Mutations in a minibinder against MraZ

The target is the transcriptional regulator MraZ from Bacillota.

Target sequence: MFIGEHFHTIDSKGRIIVPSKFRDELGDSFIVTKGLDNCLFVYPQNEWKRFEEKLRTLPLTSRDARAFVRLFFSGATECSLDKQGRINLPANLRQHAKIDKEVVTIGVSTRVEIWSKEEWDRYNDSDELSYDAIAEKMVELGI

Starting binder sequence: MTLPEKQFVLMMLNEQLESPLKKIMYKRNRGKATAADEERMRKILAGMEKLEEAQDETEAAAQAQ

Modelled complex:
Amino acid sequence: MFIGEHFHTIDSKGRIIVPSKFRDELGDSFIVTKGLDNCLFVYPQNEWKRFEEKLRTLPLTSRDARAFVRLFFSGATECSLDKQGRINLPANLRQHAKIDKEVVTIGVSTRVEIWSKEEWDRYNDSDELSYDAIAEKMVELGI
Amino acid sequence: MTLPEKQFVLMMLNEQLESPLKKIMYKRNRGKATAADEERMRKILAGMEKLEEAQDETEAAAQAQ
Repeated sequence: MFIGEHFHTIDSKGRIIVPSKFRDELGDSFIVTKGLDNCLFVYPQNEWKRFEEKLRTLPLTSRDARAFVRLFFSGATECSLDKQGRINLPANLRQHAKIDKEVVTIGVSTRVEIWSKEEWDRYNDSDELSYDAIAEKMVELGI
Repeated sequence: MTLPEKQFVLMMLNEQLESPLKKIMYKRNRGKATAADEERMRKILAGMEKLEEAQDETEAAAQAQ
């Protein structure tokens, strides 16, 4: 399980340090892709395989499901740790996350997320869905 | 609801829970989380676990077909 918040900078070559606390569970290579917000999602290989299988079961007749699948697969890039524990973020991913200099890496249960510090602070200033509304939907599904 | 529709809804609900979780983590890391925030975080993590279990069950059912 990933949890925590770590501050870094991106270098001129587009490399960031991956927090050492995340490296063992992420492994030597993992998948980075576009998040639904202006952020990046980072999956260990096993979680990516689980996620990929779930995506294959989505109804192709749903416009929202197709858009969701397109976002994740079109941006997905396999990244490997170098000897200093860094990864290179491709320009298209940096552009999606609006990464300039300051980077925040967070753990969110089964995945890691990479944010620009500015976007992370802005996200946390915005409105959010309440847990209660989501829990009601879960009860309606028998969960 | 069809099995594929249920799988999509479960995935989207799990995604929606990540927003309130991230907001509480932001407050915790700055020493601003209240006792109510800590209780809500525990409920969110438990809810995510239940959603993961439900997703695994639907995936197993789909593969058995």

All structures and binding outcomes here come from computation, and none has been measured.

The first variant is R28L, and its predicted effect relative to the starting sequence is negative. Binder R28, in helix 1, has no steady contact with the target, yet with leucine there the binder cannot be placed confidently. The contacts do not explain this.

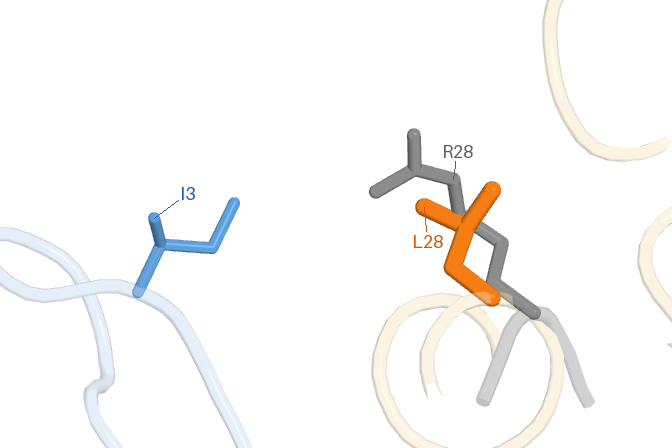
R28L is overlaid on the parent pose near target I3, with the old side chain gray, the new one orange and target residues blue. Dashes in these pictures mark polar contacts in a single prediction; a bond that most other predictions lack is treated as absent in the text.

M11Y has a negative predicted effect. The binder's methionine reaches from helix 1 into a largely hydrophobic patch of target F51, K54, L55, L58 and F68, while the tyrosine variant has no reliable pose. A flexible side chain probably fits here more easily than a rigid ring with a polar tip.

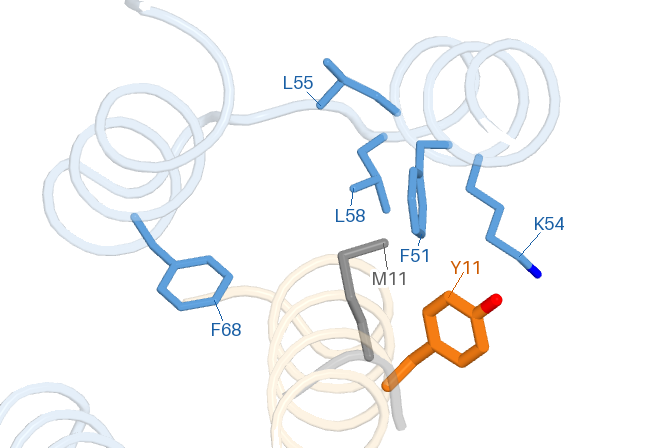
M11Y is shown with target F51, K54, L55, L58 and F68.

For K22R, the predicted effect is negative. Binder K22, in helix 1, lies against target I106, V108, W120 and Y123 and forms a salt bridge with E113, close to the target's positive R111. Arginine keeps the charge, but the binding mode becomes uncertain. Its broader head may be hard to accommodate among these neighbors.

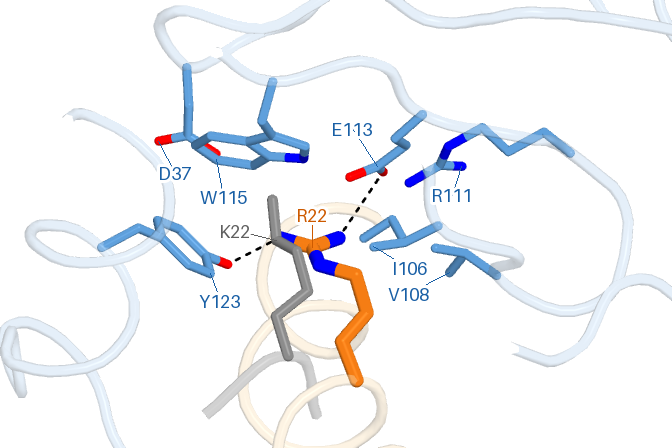
K22R is shown among target I106, V108, R111, E113 and Y123.

P20L comes out strongly negative in the prediction. The binder's proline sits within helix 1 and rests on target I134, and no convincing complex emerges with leucine. Although leucine is normally the better helix former, proline can bend a helix, and this interface may depend on that shape.

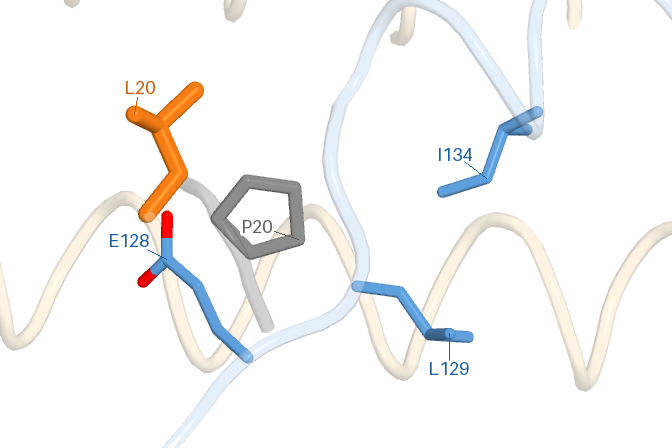
P20L is overlaid on the parent pose beside target E128, L129 and I134.

With K22F, the predicted effect is negative. Phenylalanine might seem suited to the hydrophobic target residues around the lysine, but it cannot pair with target E113, and the variant finds no dependable pose. Taken with K22R, this suggests that the site prefers a slender chain ending in a positive charge.

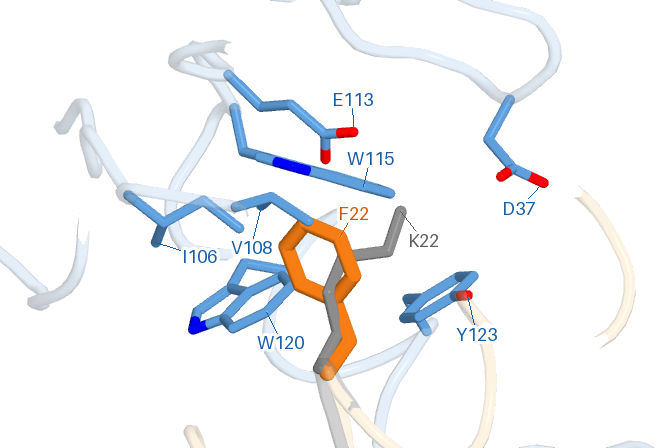
K22F is overlaid on the parent pose among target I106, V108, E113, W120 and Y123.

The double mutation F8L/R30Y has a negative predicted effect. Near one end of binder helix 1, F8 packs against target L58, D64 and A65, and near the other, R30 makes a salt bridge with target E5. The variant's placement is uncertain. Reduced packing or the missing charge could be responsible, but neither mutation is tested alone.

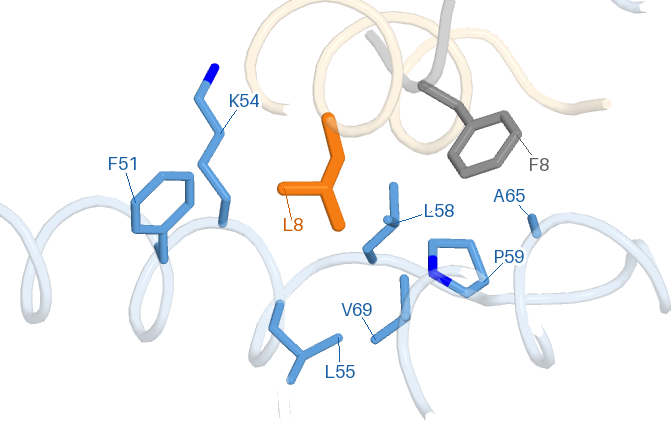
F8L is shown with target residues including L55, L58, P59 and A65.

The predicted effect of P20K is negative. Lysine replaces the compact ring against target I134 with a long charged chain, leaving no trustworthy pose. Since hydrophobic leucine also loses ground, removing the proline is the likely common cause.

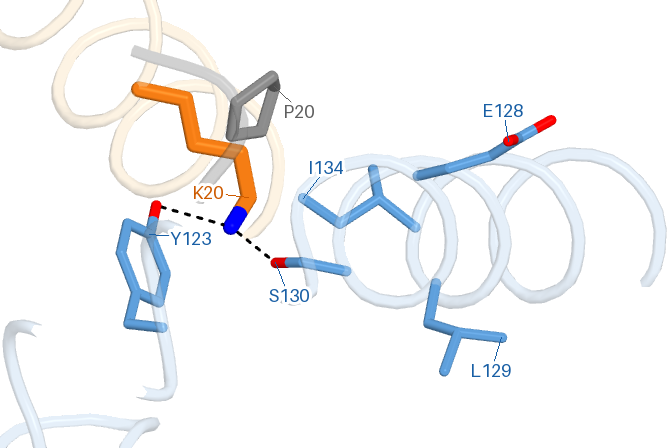
P20K is shown with target Y123, E128, L129, S130 and I134.

K6R has a strongly positive predicted effect. Binder K6, early in helix 1, makes no lasting target contact, whereas arginine hydrogen bonds to the backbone of target L141, near the end of that chain. Its longer reach and extra donors plausibly secure this edge of the interface. Elsewhere, binder E5 gains packing against target P59, and binder M11 loses its contact with target F68. The K6R variant becomes the parent sequence.

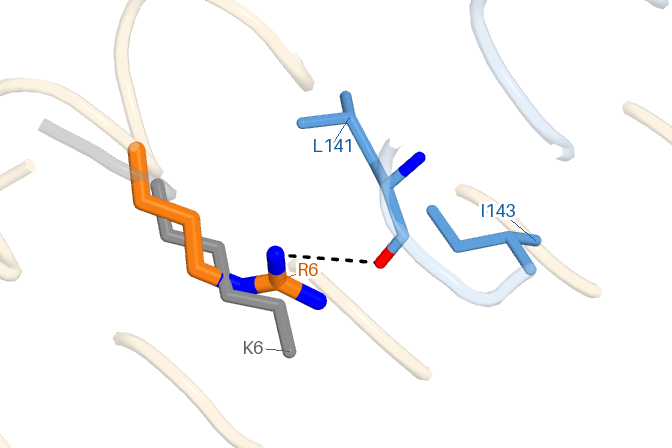
K6R is shown beside target L141 and I143.

Against this parent, L10F/Q16S is predicted to be strongly negative. In binder helix 1, L10 only grazes target L141 and I143, while Q16 lies against target L129 and I134. The variant cannot be positioned reliably. Phenylalanine could crowd the target's tail or serine could leave a gap, and the two effects cannot be separated.

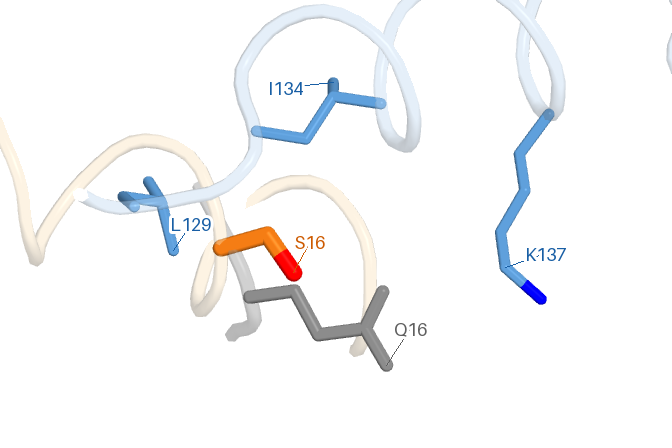
Q16S is shown with target L129, I134 and K137.

K23T gives a large negative predicted effect. From helix 1, binder K23 hydrogen bonds to the backbone of target Y123 and S126 and runs alongside Y123, N124 and E128. With threonine there is no well-defined complex. A short, branched side chain probably cannot reach those backbone groups, and it is also less favorable in a helix.

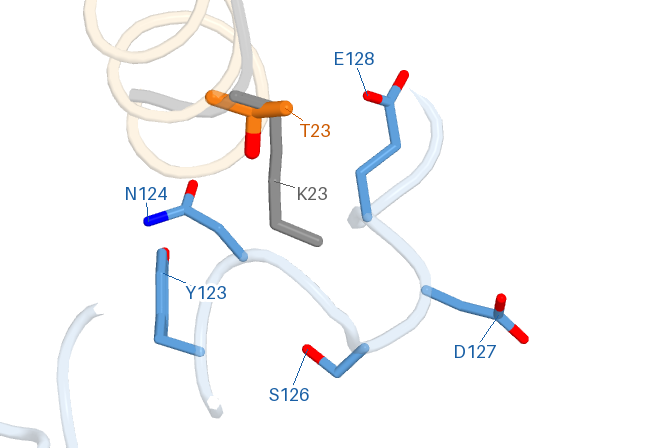
K23T is overlaid on the parent pose near target Y123, N124, S126 and E128.

For L21K, the prediction is strongly negative. Binder L21, in helix 1, makes only glancing contact with target V108, too little to explain why the lysine variant lacks a credible pose. The leucine may help hold the binder's own fold together.

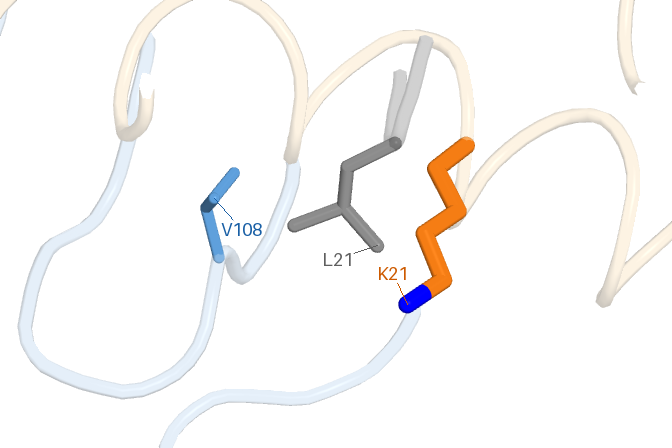
L21K is shown next to target V108.

L13W/Q16M has a strongly negative predicted effect. In the parent, binder L13 packs against target K137 and M138, and binder Q16 against target L129 and I134. The variant's binding mode is unresolved. Tryptophan may be too bulky, although both pairs that replace Q16 fare badly, so losing the glutamine could matter too.

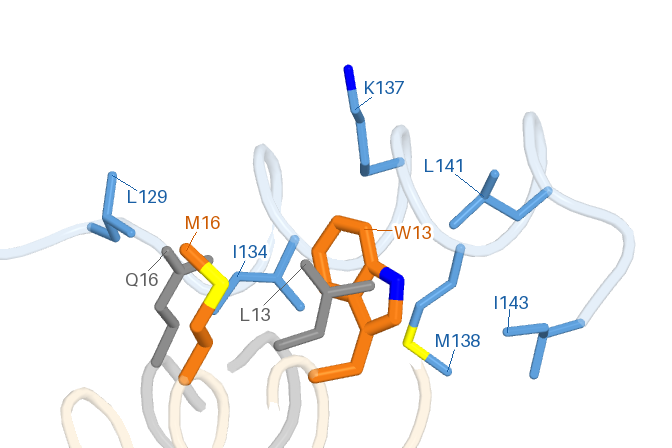
L13W/Q16M is shown with target residues including L129, I134, K137 and M138.

The predicted effect of P20S is strongly negative. In the current parent, binder P20 merely brushes target E128 and L129, yet serine leaves the pose in doubt. Hydrophobic, charged and small polar replacements have all done worse, which points to a role for proline in shaping the backbone.

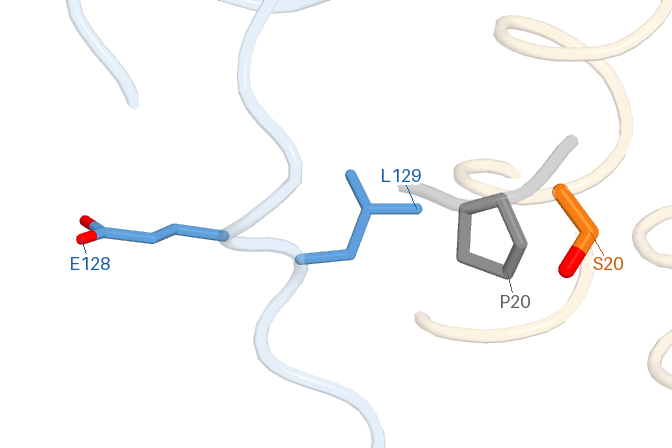
P20S is shown beside target E128 and L129.

E59R is essentially neutral in the prediction. Binder E59, in helix 2, sits against the like-charged target E53. Arginine turns this into a salt bridge and also touches target T57. Binder M11 and M41 gain contact with target F68 and I3 respectively, while binder K22 loses packing against target E113. Solvent exposure may limit what the new charge pair is worth. The parent sequence stays as it is.

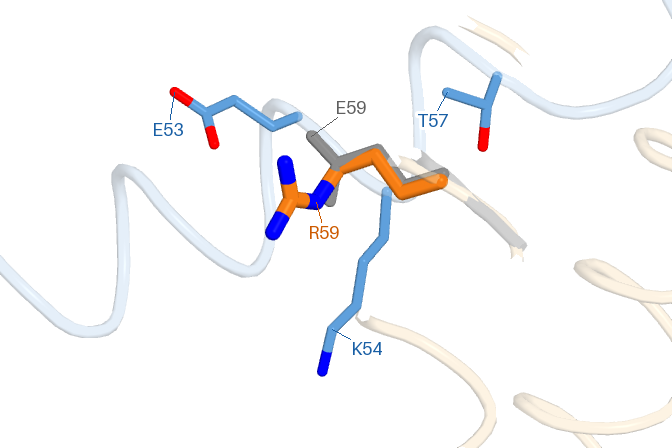
E59R is shown with target E53, K54 and T57.

P4H has a roughly neutral predicted effect. At the start of binder helix 1, histidine keeps the proline's contact with target P59 and adds a hydrogen bond to the backbone of target T57, against which binder Q7 now packs as well. These gains may only offset the loss of proline's rigidity, and the mutation is not kept.

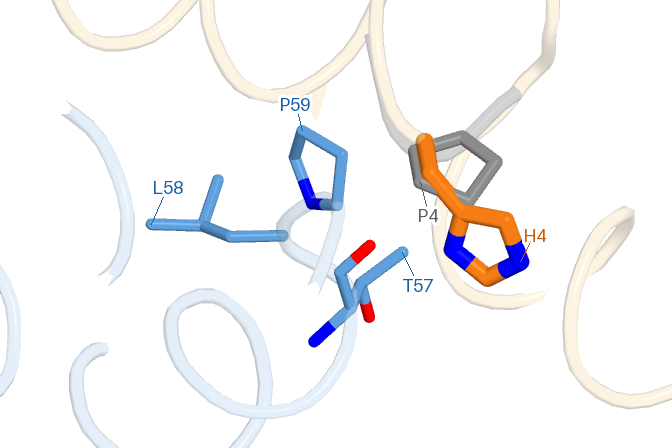
P4H is shown with target T57, L58 and P59.

With G47W, the predicted effect is negative. Binder G47, in helix 2, scarcely reaches target M138, whereas tryptophan packs against both A135 and M138. Binder L13 also gains contact with target I134, but binder Q16 and S19 lose their packing against target L129, and binder L17 loses target Y131. The large ring seems to gain its contacts at the expense of helix 1.

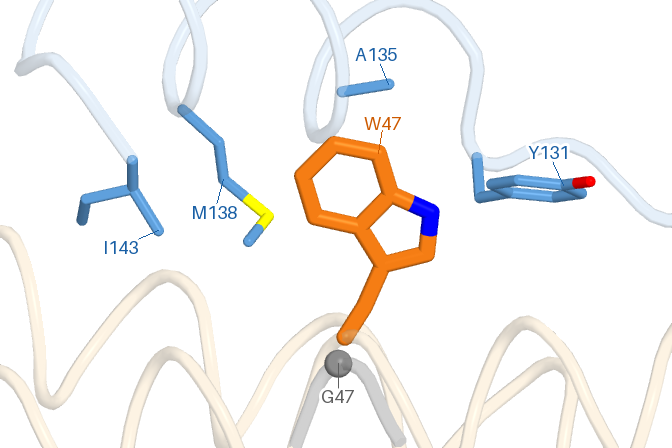
G47W is shown with target Y131, A135, M138 and I143.

E52I produces a large negative predicted effect. Binder E52, in helix 2, forms a salt bridge with target K54, while isoleucine only skims target T110. Binder S19 and K22 also lose packing against target L129 and E113 respectively, and binder K23 shifts a backbone hydrogen bond from target Y123 to N124. Losing the charge pair with little in return is the simplest explanation.

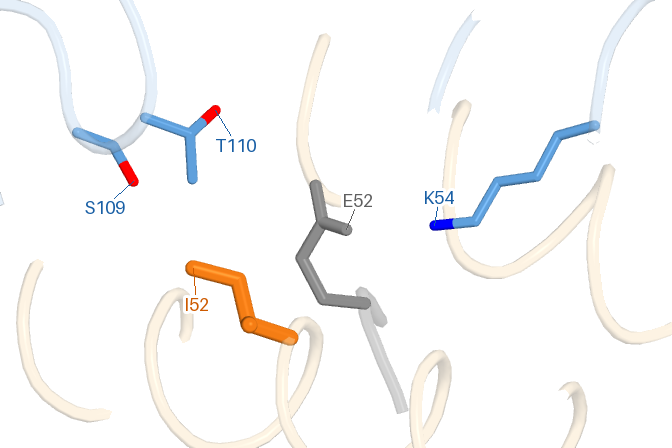
E52I is shown with target K54, S109 and T110.

For M25I, the predicted effect is positive. Binder M25, in helix 1, has only marginal contact with target G4 and G107, whereas isoleucine settles against target I3. The branched side chain probably makes a better hydrophobic match there. Binder P20 gains contact with target Y131, binder K23 trades its contacts with target Y123 for a hydrogen bond to the N124 backbone, and binder K22 loses packing against target E113. M25I joins K6R in the parent sequence.

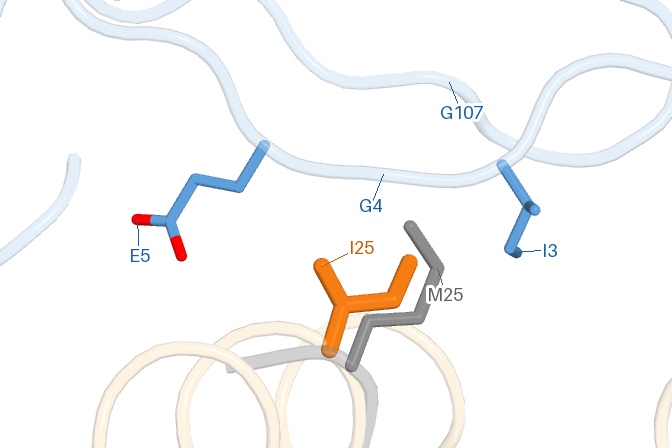
M25I is shown with target I3, G4, E5 and G107.

E15F/E59Y has a positive predicted effect. Binder E15, in helix 1, touches target L36 and forms a salt bridge with R111. Phenylalanine gives up the charge pair but packs against both residues and also reaches target F41, F51 and F68, an aromatic pocket that plausibly suits a ring better than a carboxylate. In helix 2, binder Y59 removes the like-charge pairing with target E53, keeps the packing against E53 and T57, and adds K54. Binder Q7 also gains contact with target K54. Neither mutation is isolated, so the credit belongs to the pair, and both are kept.

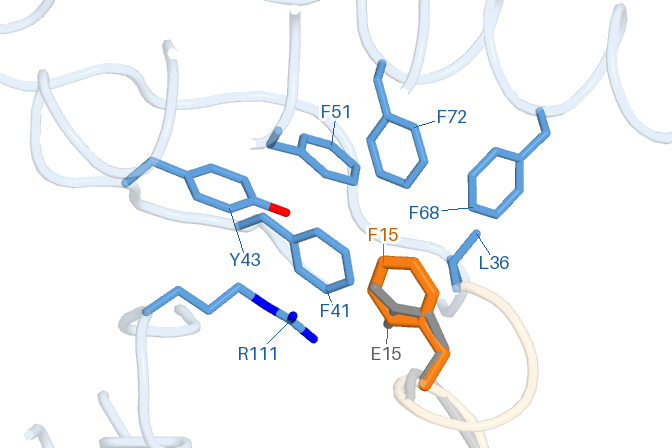
E15F is shown among target residues including L36, F41, F51, F68 and R111.

The best design overall is K6R/E15F/M25I/E59Y, with a confidently modelled interface and a strongly positive predicted effect relative to the start.

Final binder sequence: MTLPERQFVLMMLNFQLESPLKKIIYKRNRGKATAADEERMRKILAGMEKLEEAQDETYAAAQAQ

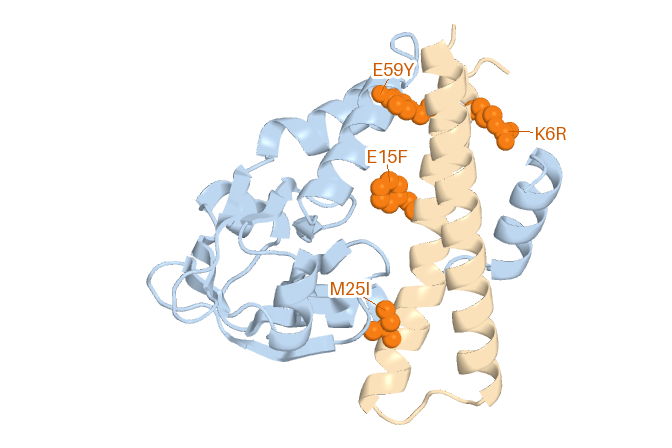
The final complex is shown with the target pale blue, the binder pale orange and the side chains that differ from the start as orange spheres.

The predictions favor a binder whose first helix carries most of the interface. Binder F8, M11, M12 and F15 cover the hydrophobic surface around target F51, L58 and F68, with flexible methionine preferred over tyrosine at position 11. Binder L13, Q16 and L17 follow the target stretch from L129 to K137, and a branched hydrophobic residue at position 25 meets target I3. The favored polar anchors are arginine at 6 and lysine at 23, both long enough to reach the target backbone, and lysine at 22 for target E113. On helix 2, the predictions favor an acidic residue at 52 facing target K54, and tyrosine at 59 when it accompanies F15.

They argue against replacing binder P20, putting a charge at 21, shortening K23 or crowding position 47 with a large ring. Even a residue with no steady target contact, such as binder R28, may not be free to change, and an added hydrogen bond or salt bridge, as at binder positions 4 and 59, does not by itself improve predicted binding.